Client: The target is a MarR family transcriptional regulator from Aequoribacter fuscus. The site is a mostly helical surface mixing nonpolar and acidic side chains.

Its sequence is: MPMPRSTVNFVPSSLGFLLNDISRTFRRHFDVKMAEYGLTQAQWRALLIMATREGCTQRELSDALDVQPISIARLLDRMVKGGWVKREPCPNDRRAHRLYLTSQCDPILEVAKAASQEILGRAYQGISDAELAQLLATLERIKNNLDQTS

The starting minibinder, 92 residues long, is: DVYEELERLLREGRLEEFYRLAEAAAERLIRAAEDPDSLSPGERERLRREISRLIRLAVRAHYASGGSPEYRRRYRRIVRGLLRYMGLLPPD

Modelled complex:
């Protein structure tokens, strides 16, 4: 007796799949642009995670990047020696340190922002400001509805 | 100082002159950074500040360049060279 085929109606263009595909495509283009400046994916992602999650630990950073801690440790040591990153002891765990970007990293973040805006400019080609504003407002409403569910 | 001249060239829209001067400034900074252990702490801080100022100016010029392939290549070269000395680039 042959195994029954799946009866689940799978819609590849549903909101969830579309959003995921857009996000992955954007990141792929961003990785290519940052590689033009000699930054590896791990390096620029570490920088952006520290910029958005101030005070994260090295363990939290390694977990967010899904990479081995040793591959991040050399980057962080150089950045601390150069004055780009500060390590501060955690009050509750003196062996753990929190990571903070210094303002001397701001130019690197400006380079990343310019790269992001180039990609967005291509992504928004042929789309009016009014369409974009409506899209963003609708997406924010969807996000807020999801956050309110328990 | 050279960063004030770069600022003026950018405000005046003189992009070719901007990039020529910025490339020369970047080369000077890269040479100064080749042996960072020979620099005093004050010299290292001054070098970091100059690199930061030059990158900010280069980003602004990049926005002003309108997507020119030639100016994009010069921008990329300047930024790549300077980022090498901010502790973010290989050899690791």
């Amino acid at each position: 007796m042959p195994m029954p085929r799946s009866t689940v109606n799978f819609v590849p263009s549903s909101l969830g799949f579309l959003l995921n595909d857009i996000s992955r495509t954007f990141r792929r283009h961003f990785d290519v642009k940052m590689a033009e400046y000699g930054l590896t994916q791990a390096q620029w992602r570490a920088l952006l995670i520290m910029a958005t999650r101030e005070g994260c630990t090295q363990r939290e950073l390694s977990d967010a990047l899904d990479v081995q801690p040793i591959s991040i440790a050399r980057l962080l040591d150089r950045m601390v020696k150069g004055g780009w990153v500060k390590r501060e002891p955690c009050p509750n765990d003196r062996r753990a340190h929190r990571l903070y970007l210094t303002s001397q990293c701001d130019p690197i973040l400006e380079v990343a922002k310019a790269a992001s805006q180039e990609i967005l400019g291509r992504a928004y080609q042929g789309i009016s400001d009014a369409e974009l504003a409506q899209l963003l407002a609708t997406l924010e409403r969807i996000k807020n509805n999801l956050d309110q569910t328990s | 100082d050279v960063y004030e001249e770069l600022e003026r060239l950018l405000r005046e829209g003189r992009l070719e002159e901007f990039y020529r001067l910025a490339e020369a400034a970047a080369e000077r900074l890269i040479r100064a950074a080749e042996d960072p252990d020979s620099l005093s702490p004050g010299e290292r801080e001054r070098l970091r500040r100059e690199i930061s100022r030059l990158i900010r100016l280069a980003v602004r010029a990049h926005y002003a360049s309108g997507g020119s392939p030639e100016y994009r290549r010069r921008y990329r070269r300047i930024v790549r060279g300077l980022l090498r000395y901010m502790g973010l680039l290989p050899p690791d």

Consultant: Every structure and binding verdict here is computed, not measured. The binder's helix 3 lies along the target from Pro107 to Glu118, while helix 4 reaches the target's Tyr37, Trp84 and Ile108.

Client: The binder's Arg56, in helix 3, rests against target Pro107. Is a design with Arg56 to Ile predicted to bind less well than the start?

Consultant: No, it is predicted to bind better, and becomes the current lead. Isoleucine meets the same proline, so the contacts don't explain the gain, though a compact nonpolar side chain may suit that ring.

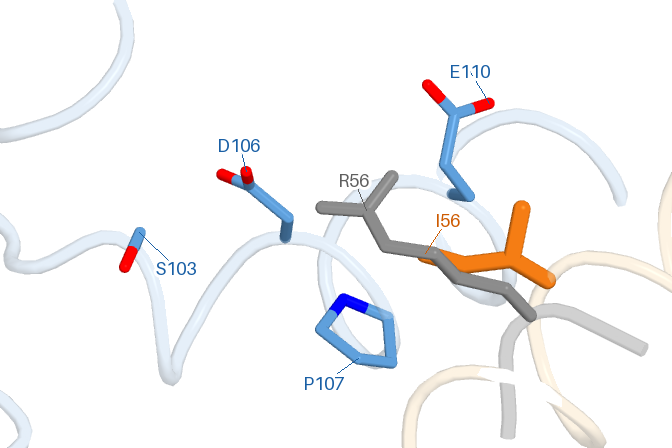
Arg56 to Ile near target Asp106, Pro107 and Glu110, with the old side chain gray, the new one orange and target residues blue. Only one of the repeated predictions is pictured each time, with dashes for its possible hydrogen bonds; the text counts only contacts that most of the models share.

Client: In helix 3, His62 hydrogen-bonds to target Glu118, and Tyr63 covers target Ala114 and hydrogen-bonds to Gln117. Binder Arg11 and Gly81 make no lasting contact. How would you classify Arg11 to Glu, His62 to Asn, Tyr63 to Arg and Gly81 to Ala together?

Consultant: Predicted binding is greatly decreased, so the lead stands. Asn62 keeps the hydrogen bond, but Arg63 only grazes Gln117. Losing the tyrosine is a plausible cause, though no edit is isolated.

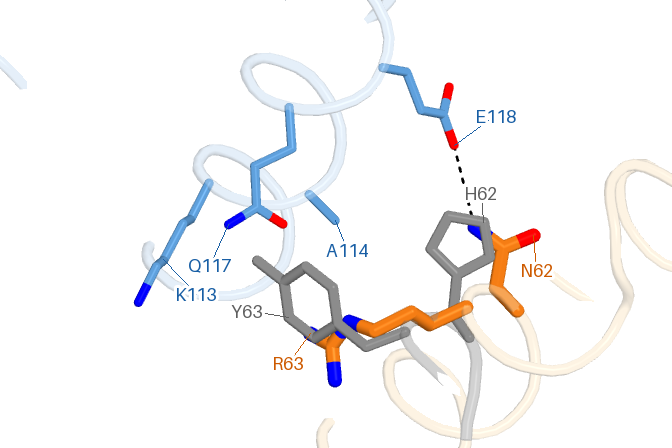
Tyr63 to Arg and His62 to Asn beside target Ala114, Gln117 and Glu118.

Client: In helix 4, Tyr75 brushes target Val111 and Ala114, and Leu83 meets target Tyr37 and Ile108. Pro91, in the following loop, touches target Gly83. Is combining Tyr63 to Ile, Tyr75 to Gln, Leu83 to Thr and Pro91 to Asp an upgrade?

Consultant: No, a large predicted downgrade, and it is dropped. The binder cannot be placed reliably, so its contacts are unknown. It may simply give up too much nonpolar surface.

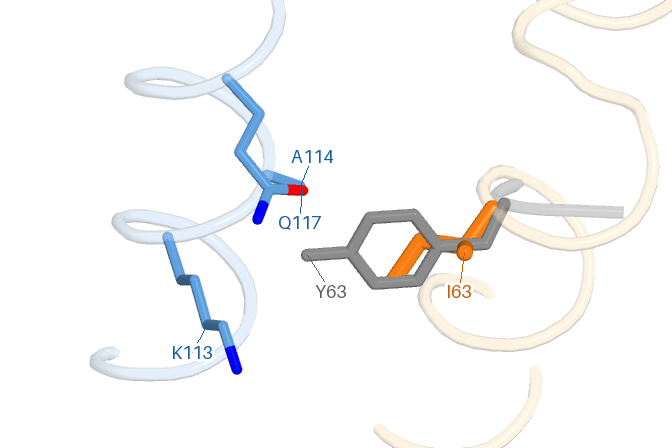
Tyr63 to Ile, overlaid on the earlier design's pose, near target Lys113, Ala114 and Gln117.

Client: Arg76, in helix 4, only skims target Tyr37 in the current lead. Does Arg76 to Ile reduce affinity?

Consultant: No, it raises predicted affinity, and the edit is kept. Ile76 settles against target Glu36 and Tyr37, probably giving the aromatic ring a better nonpolar partner. Binder Arg80 gains a hydrogen bond to the backbone of target Ala35, and binder Arg72 forms a salt bridge with Glu36, though it also nears the target's positive Lys33.

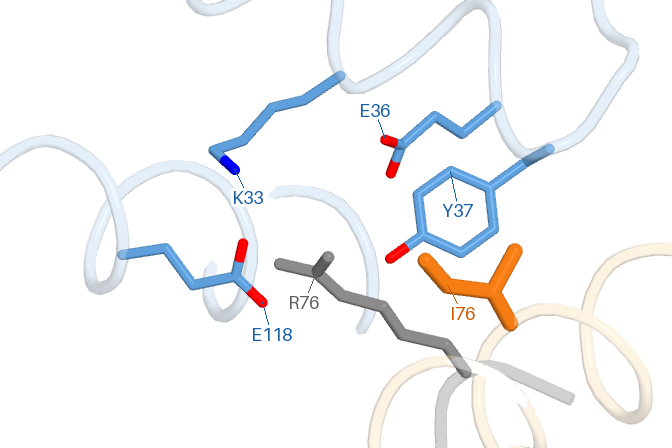
Arg76 to Ile beside target Lys33, Glu36 and Tyr37.

Client: The neighbouring Tyr75 now leans on target Tyr37. Does Tyr75 to Arg hurt or help?

Consultant: It hurts predicted binding, so the lead is unchanged. Arg75 hardly reaches Tyr37, binder Arg72 loses a salt bridge to target Glu118, and binder Val79 leaves target Val111. A flexible, charged chain may support this patch less well than a ring.

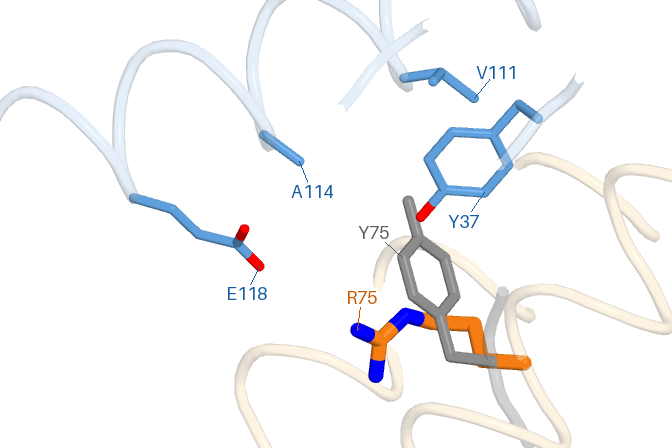
Tyr75 to Arg among target Tyr37, Val111, Ala114 and Glu118.

Client: Gly87, late in helix 4, has marginal contact with target Trp84. What happens to affinity with Gly87 to Met?

Consultant: Predicted affinity holds about steady, and the lead keeps its glycine. Methionine reaches target Leu39, Leu47 and Ile108, so added contacts alone don't guarantee a gain.

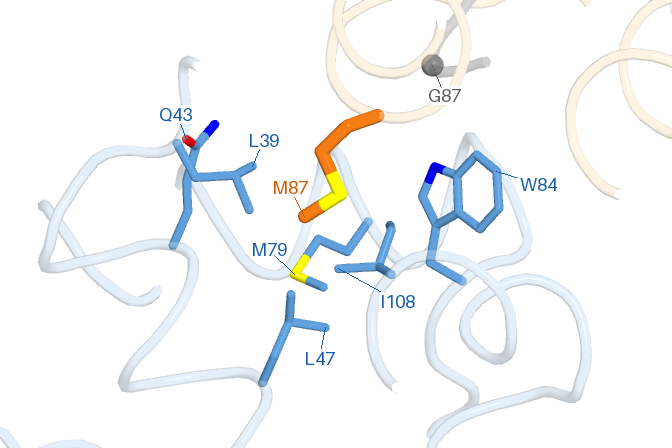
Gly87 to Met near target Leu39, Leu47, Trp84 and Ile108.

Client: In helix 4, Leu83 now touches target Ile108, and Met86 touches target Pro107. Does a design with Leu83 to Phe, Met86 to Tyr, Tyr75 to Arg and Gly87 to Met bind less well than the current lead?

Consultant: No, it is predicted to bind better, and all four edits carry forward. Phe83 nestles among target Leu39, Pro107, Ile108 and Val111. Tyr86 lies against target Trp84, Gln104 and Pro107, and hydrogen-bonds to the Gln104 backbone. Met87 meets target Gln43, Trp84 and Ile108, while Arg75 just grazes target Tyr37. Since neither Arg75 nor Met87 helps alone, the two new rings probably contribute by filling this nonpolar surface, but their shares can't be separated.

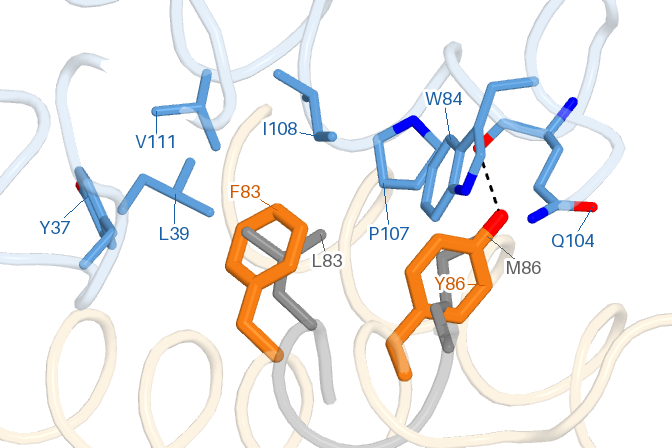
Leu83 to Phe and Met86 to Tyr with target Leu39, Trp84, Gln104, Pro107, Ile108 and Val111.

Client: Ser52, in helix 3, sits against target Pro107. How would you classify Ser52 to Leu?

Consultant: Expected binding is sharply decreased, and the edit is discarded. No dependable bound arrangement emerges. Leucine may be too bulky where the helices pass so closely.

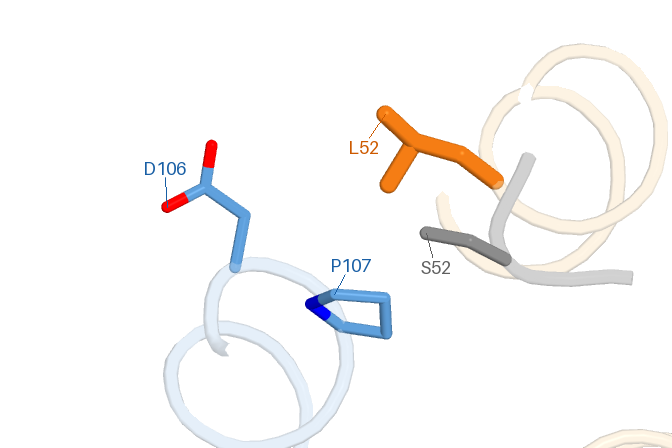
Ser52 to Leu beside target Asp106 and Pro107.

Client: The binder's loop residue Pro91 now touches target Gly82. Is Pro91 to Leu an upgrade?

Consultant: No, more of a sidegrade in the predictions, so proline stays. Leucine touches target Gly82 and Gly83, which presumably offer little to grip, having no side chains.

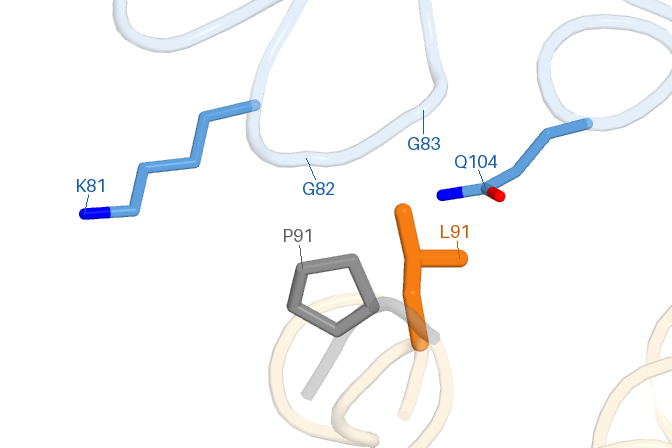
Pro91 to Leu near target Lys81, Gly82 and Gly83.

Client: Binder Ile55 contacts target Pro107. Binder Ile76, Val79 and Arg80 gather around target Tyr37, with Arg80 hydrogen-bonding to the target backbone at Ala35 and Glu36. Does combining Ile55 to Leu, Ile76 to Met, Val79 to Asp and Arg80 to Leu reduce affinity?

Consultant: Yes, it greatly reduces predicted affinity, leaving no trustworthy placement, and the lead stands. Burying a charge beside Tyr37 and removing arginine's hydrogen bonds are both plausible causes.

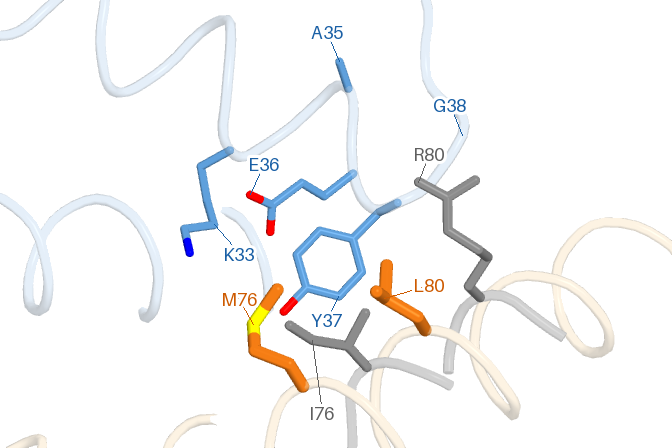
Arg80 to Leu and Ile76 to Met near target Ala35, Glu36, Tyr37 and Gly38.

Client: Val59, in helix 3, contacts target Glu110 and Val111. Binder Arg75 skims target Tyr37, and Phe83 and Met87 share target Ile108. Do Val59 to Ala, Arg75 to Phe, Phe83 to Leu and Met87 to Gly together hurt or help?

Consultant: They hurt modelled binding, and none is kept. Phe75 does engage target Tyr37 and Ala114, but Ala59 loses Val111, and Leu83 and Gly87 make only glancing contacts. Binder Arg60 also loses its salt bridge to Glu110. Shrinking three side chains seems to outweigh whatever the new ring adds.

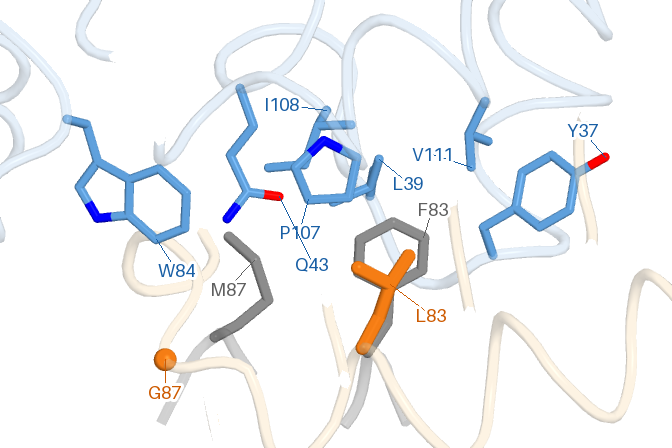
Phe83 to Leu and Met87 to Gly with target Leu39, Gln43, Trp84 and Ile108.

Client: Back at binder Ser52, against target Pro107, what happens to affinity with Ser52 to Glu?

Consultant: Predicted affinity falls, so serine stays. Glutamate still touches Pro107 but brings its negative charge near target Asp106, and binder Arg48 loses target Gln104. Repulsion may contribute, though the leucine result suggests size matters too.

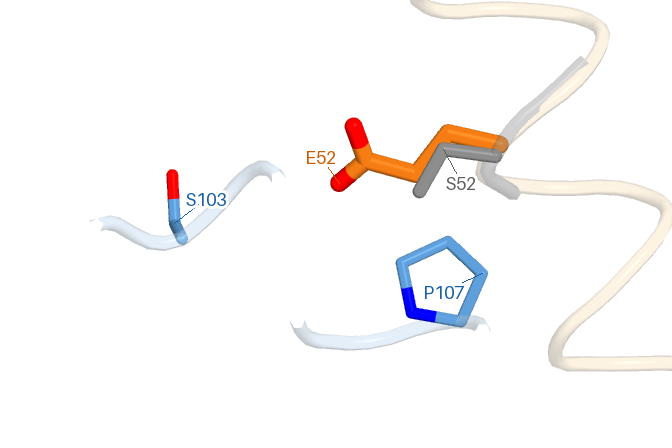
Ser52 to Glu beside target Ser103 and Pro107.

Client: Binder Tyr63 hydrogen-bonds to target Gln117 and the Ala114 backbone, while Ile76, Val79 and Arg80 flank target Tyr37. Does a design with Tyr63 to Ile, Ile76 to Trp, Val79 to Phe and Arg80 to Phe bind less well than the current lead?

Consultant: Yes, it is predicted to bind far less well, and is set aside. Without a credible bound structure, I can only infer that three large rings crowd Tyr37, or that the hydrogen bonds of Tyr63 and Arg80 are missed.

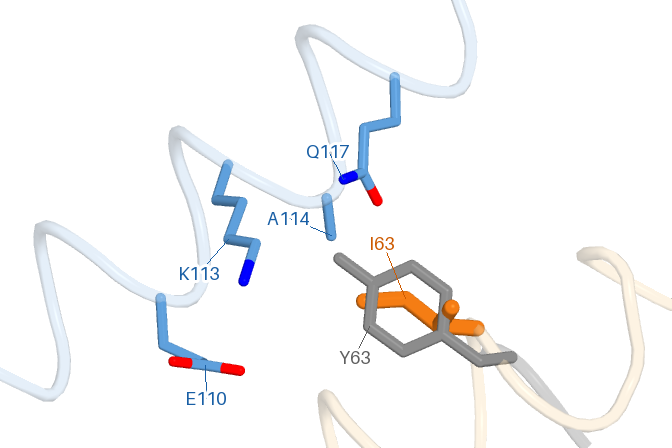
Tyr63 to Ile, overlaid on the earlier design's pose, with target Glu110, Lys113, Ala114 and Gln117.

Client: Binder His62 and Tyr63 lie against target Glu118 and Gln117 respectively, and Phe83 and Tyr86 both meet target Pro107. How would you classify His62 to Ile, Tyr63 to Leu, Phe83 to Leu and Tyr86 to Ile together?

Consultant: Computed binding is decreased, and the lead holds. Leu63 touches target Ala114 and Glu118 without hydrogen bonds, and Leu83 reaches only target Tyr37 and Leu39. Ile62 and Ile86 scarcely engage. These aliphatic side chains probably lack the rings' reach and the tyrosines' polar tips.

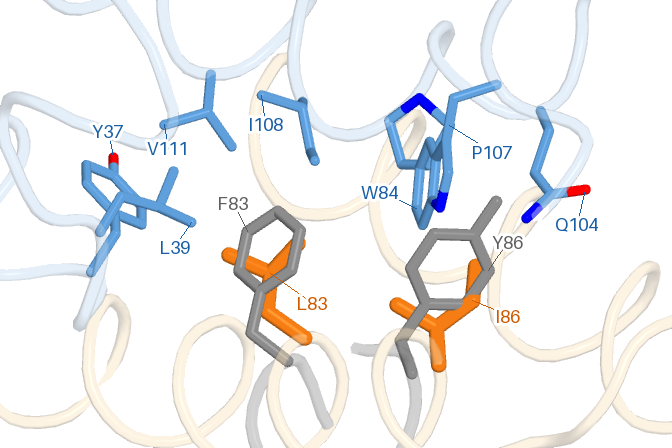
Phe83 to Leu and Tyr86 to Ile with target Tyr37, Leu39, Trp84, Gln104 and Pro107.

Client: Binder Ile56 now spans target Asp106, Pro107 and Glu110. Is Ile56 to Arg an upgrade?

Consultant: No, a predicted downgrade, so isoleucine remains. Arginine retains only Glu110, while binder Val59 and Arg60 lose that residue, salt bridge included. Despite the nearby acids, nonpolar fit seems to count for more here than positive charge.

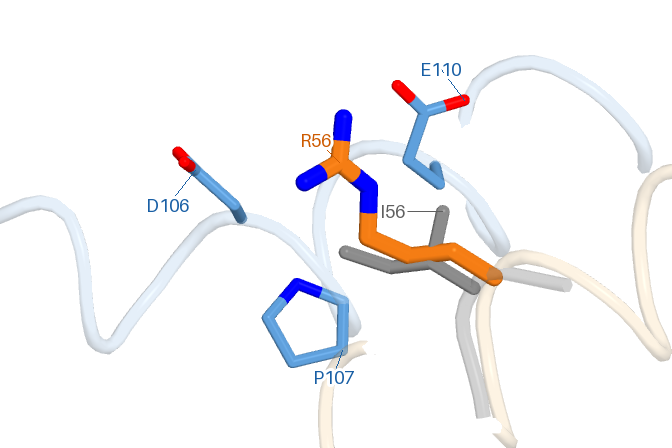
Ile56 to Arg beside target Asp106, Pro107 and Glu110.

Client: Ile51, in helix 3, makes no lasting target contact, whereas Ile56, Phe83 and Met87 cover the patch around target Pro107 and Ile108. Does combining Ile51 to Lys, Ile56 to Arg, Phe83 to Leu and Met87 to Gly reduce affinity?

Consultant: Yes, predicted affinity drops steeply, with no reliable docking, and the lead is retained. The three reversions probably strip away packing, and lysine might also unsettle the binder's fold.

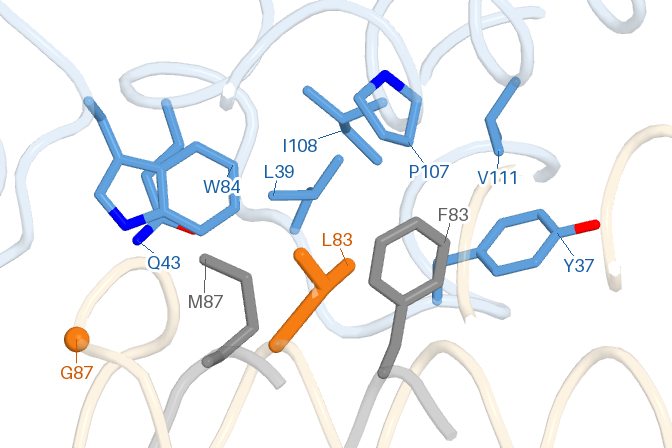
Phe83 to Leu and Met87 to Gly near target Trp84, Pro107, Ile108 and Val111.

Client: Binder Tyr86 contacts target Trp84 and Pro107 and hydrogen-bonds to the Gln104 backbone. Does Tyr86 to His hurt or help?

Consultant: It hurts predicted binding, so tyrosine stays. Histidine merely brushes Trp84, apparently too short to span the patch or make that hydrogen bond.

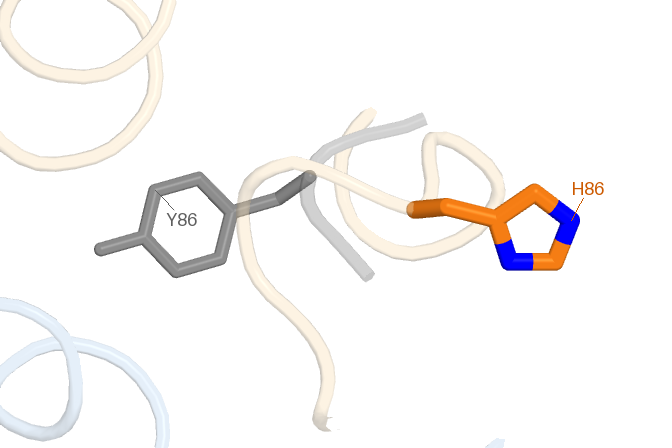
Tyr86 to His, with the old binder overlaid on the new pose and no target residue close enough to draw.

Client: Which design is best overall?

Consultant: The current lead, predicted to bind far better than the start. It carries Arg56 to Ile, Tyr75 to Arg, Arg76 to Ile, Leu83 to Phe, Met86 to Tyr and Gly87 to Met.

Its sequence is: DVYEELERLLREGRLEEFYRLAEAAAERLIRAAEDPDSLSPGERERLRREISRLIILAVRAHYASGGSPEYRRRRIRIVRGLFRYYMLLPPD

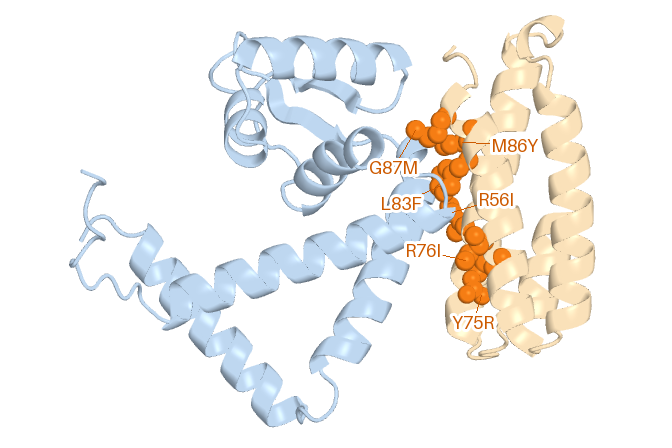
The final complex, with the target pale blue, the binder pale orange and side chains that differ from the start as orange spheres.

Client: What does this target want from a binder?

Consultant: The predictions favor isoleucine over arginine at binder positions 56 and 76, against target Pro107 and Tyr37 respectively. They also favor a small residue at 52 and tyrosine's long, hydrogen-bonding side chain at 86. Single edits support each of these.

Grouped edits suggest, less firmly, phenylalanine at 83 for the nonpolar patch around target Ile108, tyrosine at 63 and arginine at 80 for hydrogen bonds, and modest nonpolar residues at 59 and 79. Binder Arg60 and Arg72 pair with target glutamates. Arg75 is unfavorable alone and Met87 neutral, so neither is an established asset.

The predictions argue against bulk or negative charge at 52 and, more tentatively, against an acid or several large rings beside target Tyr37, or smaller replacements for the aromatics at 63, 83 and 86.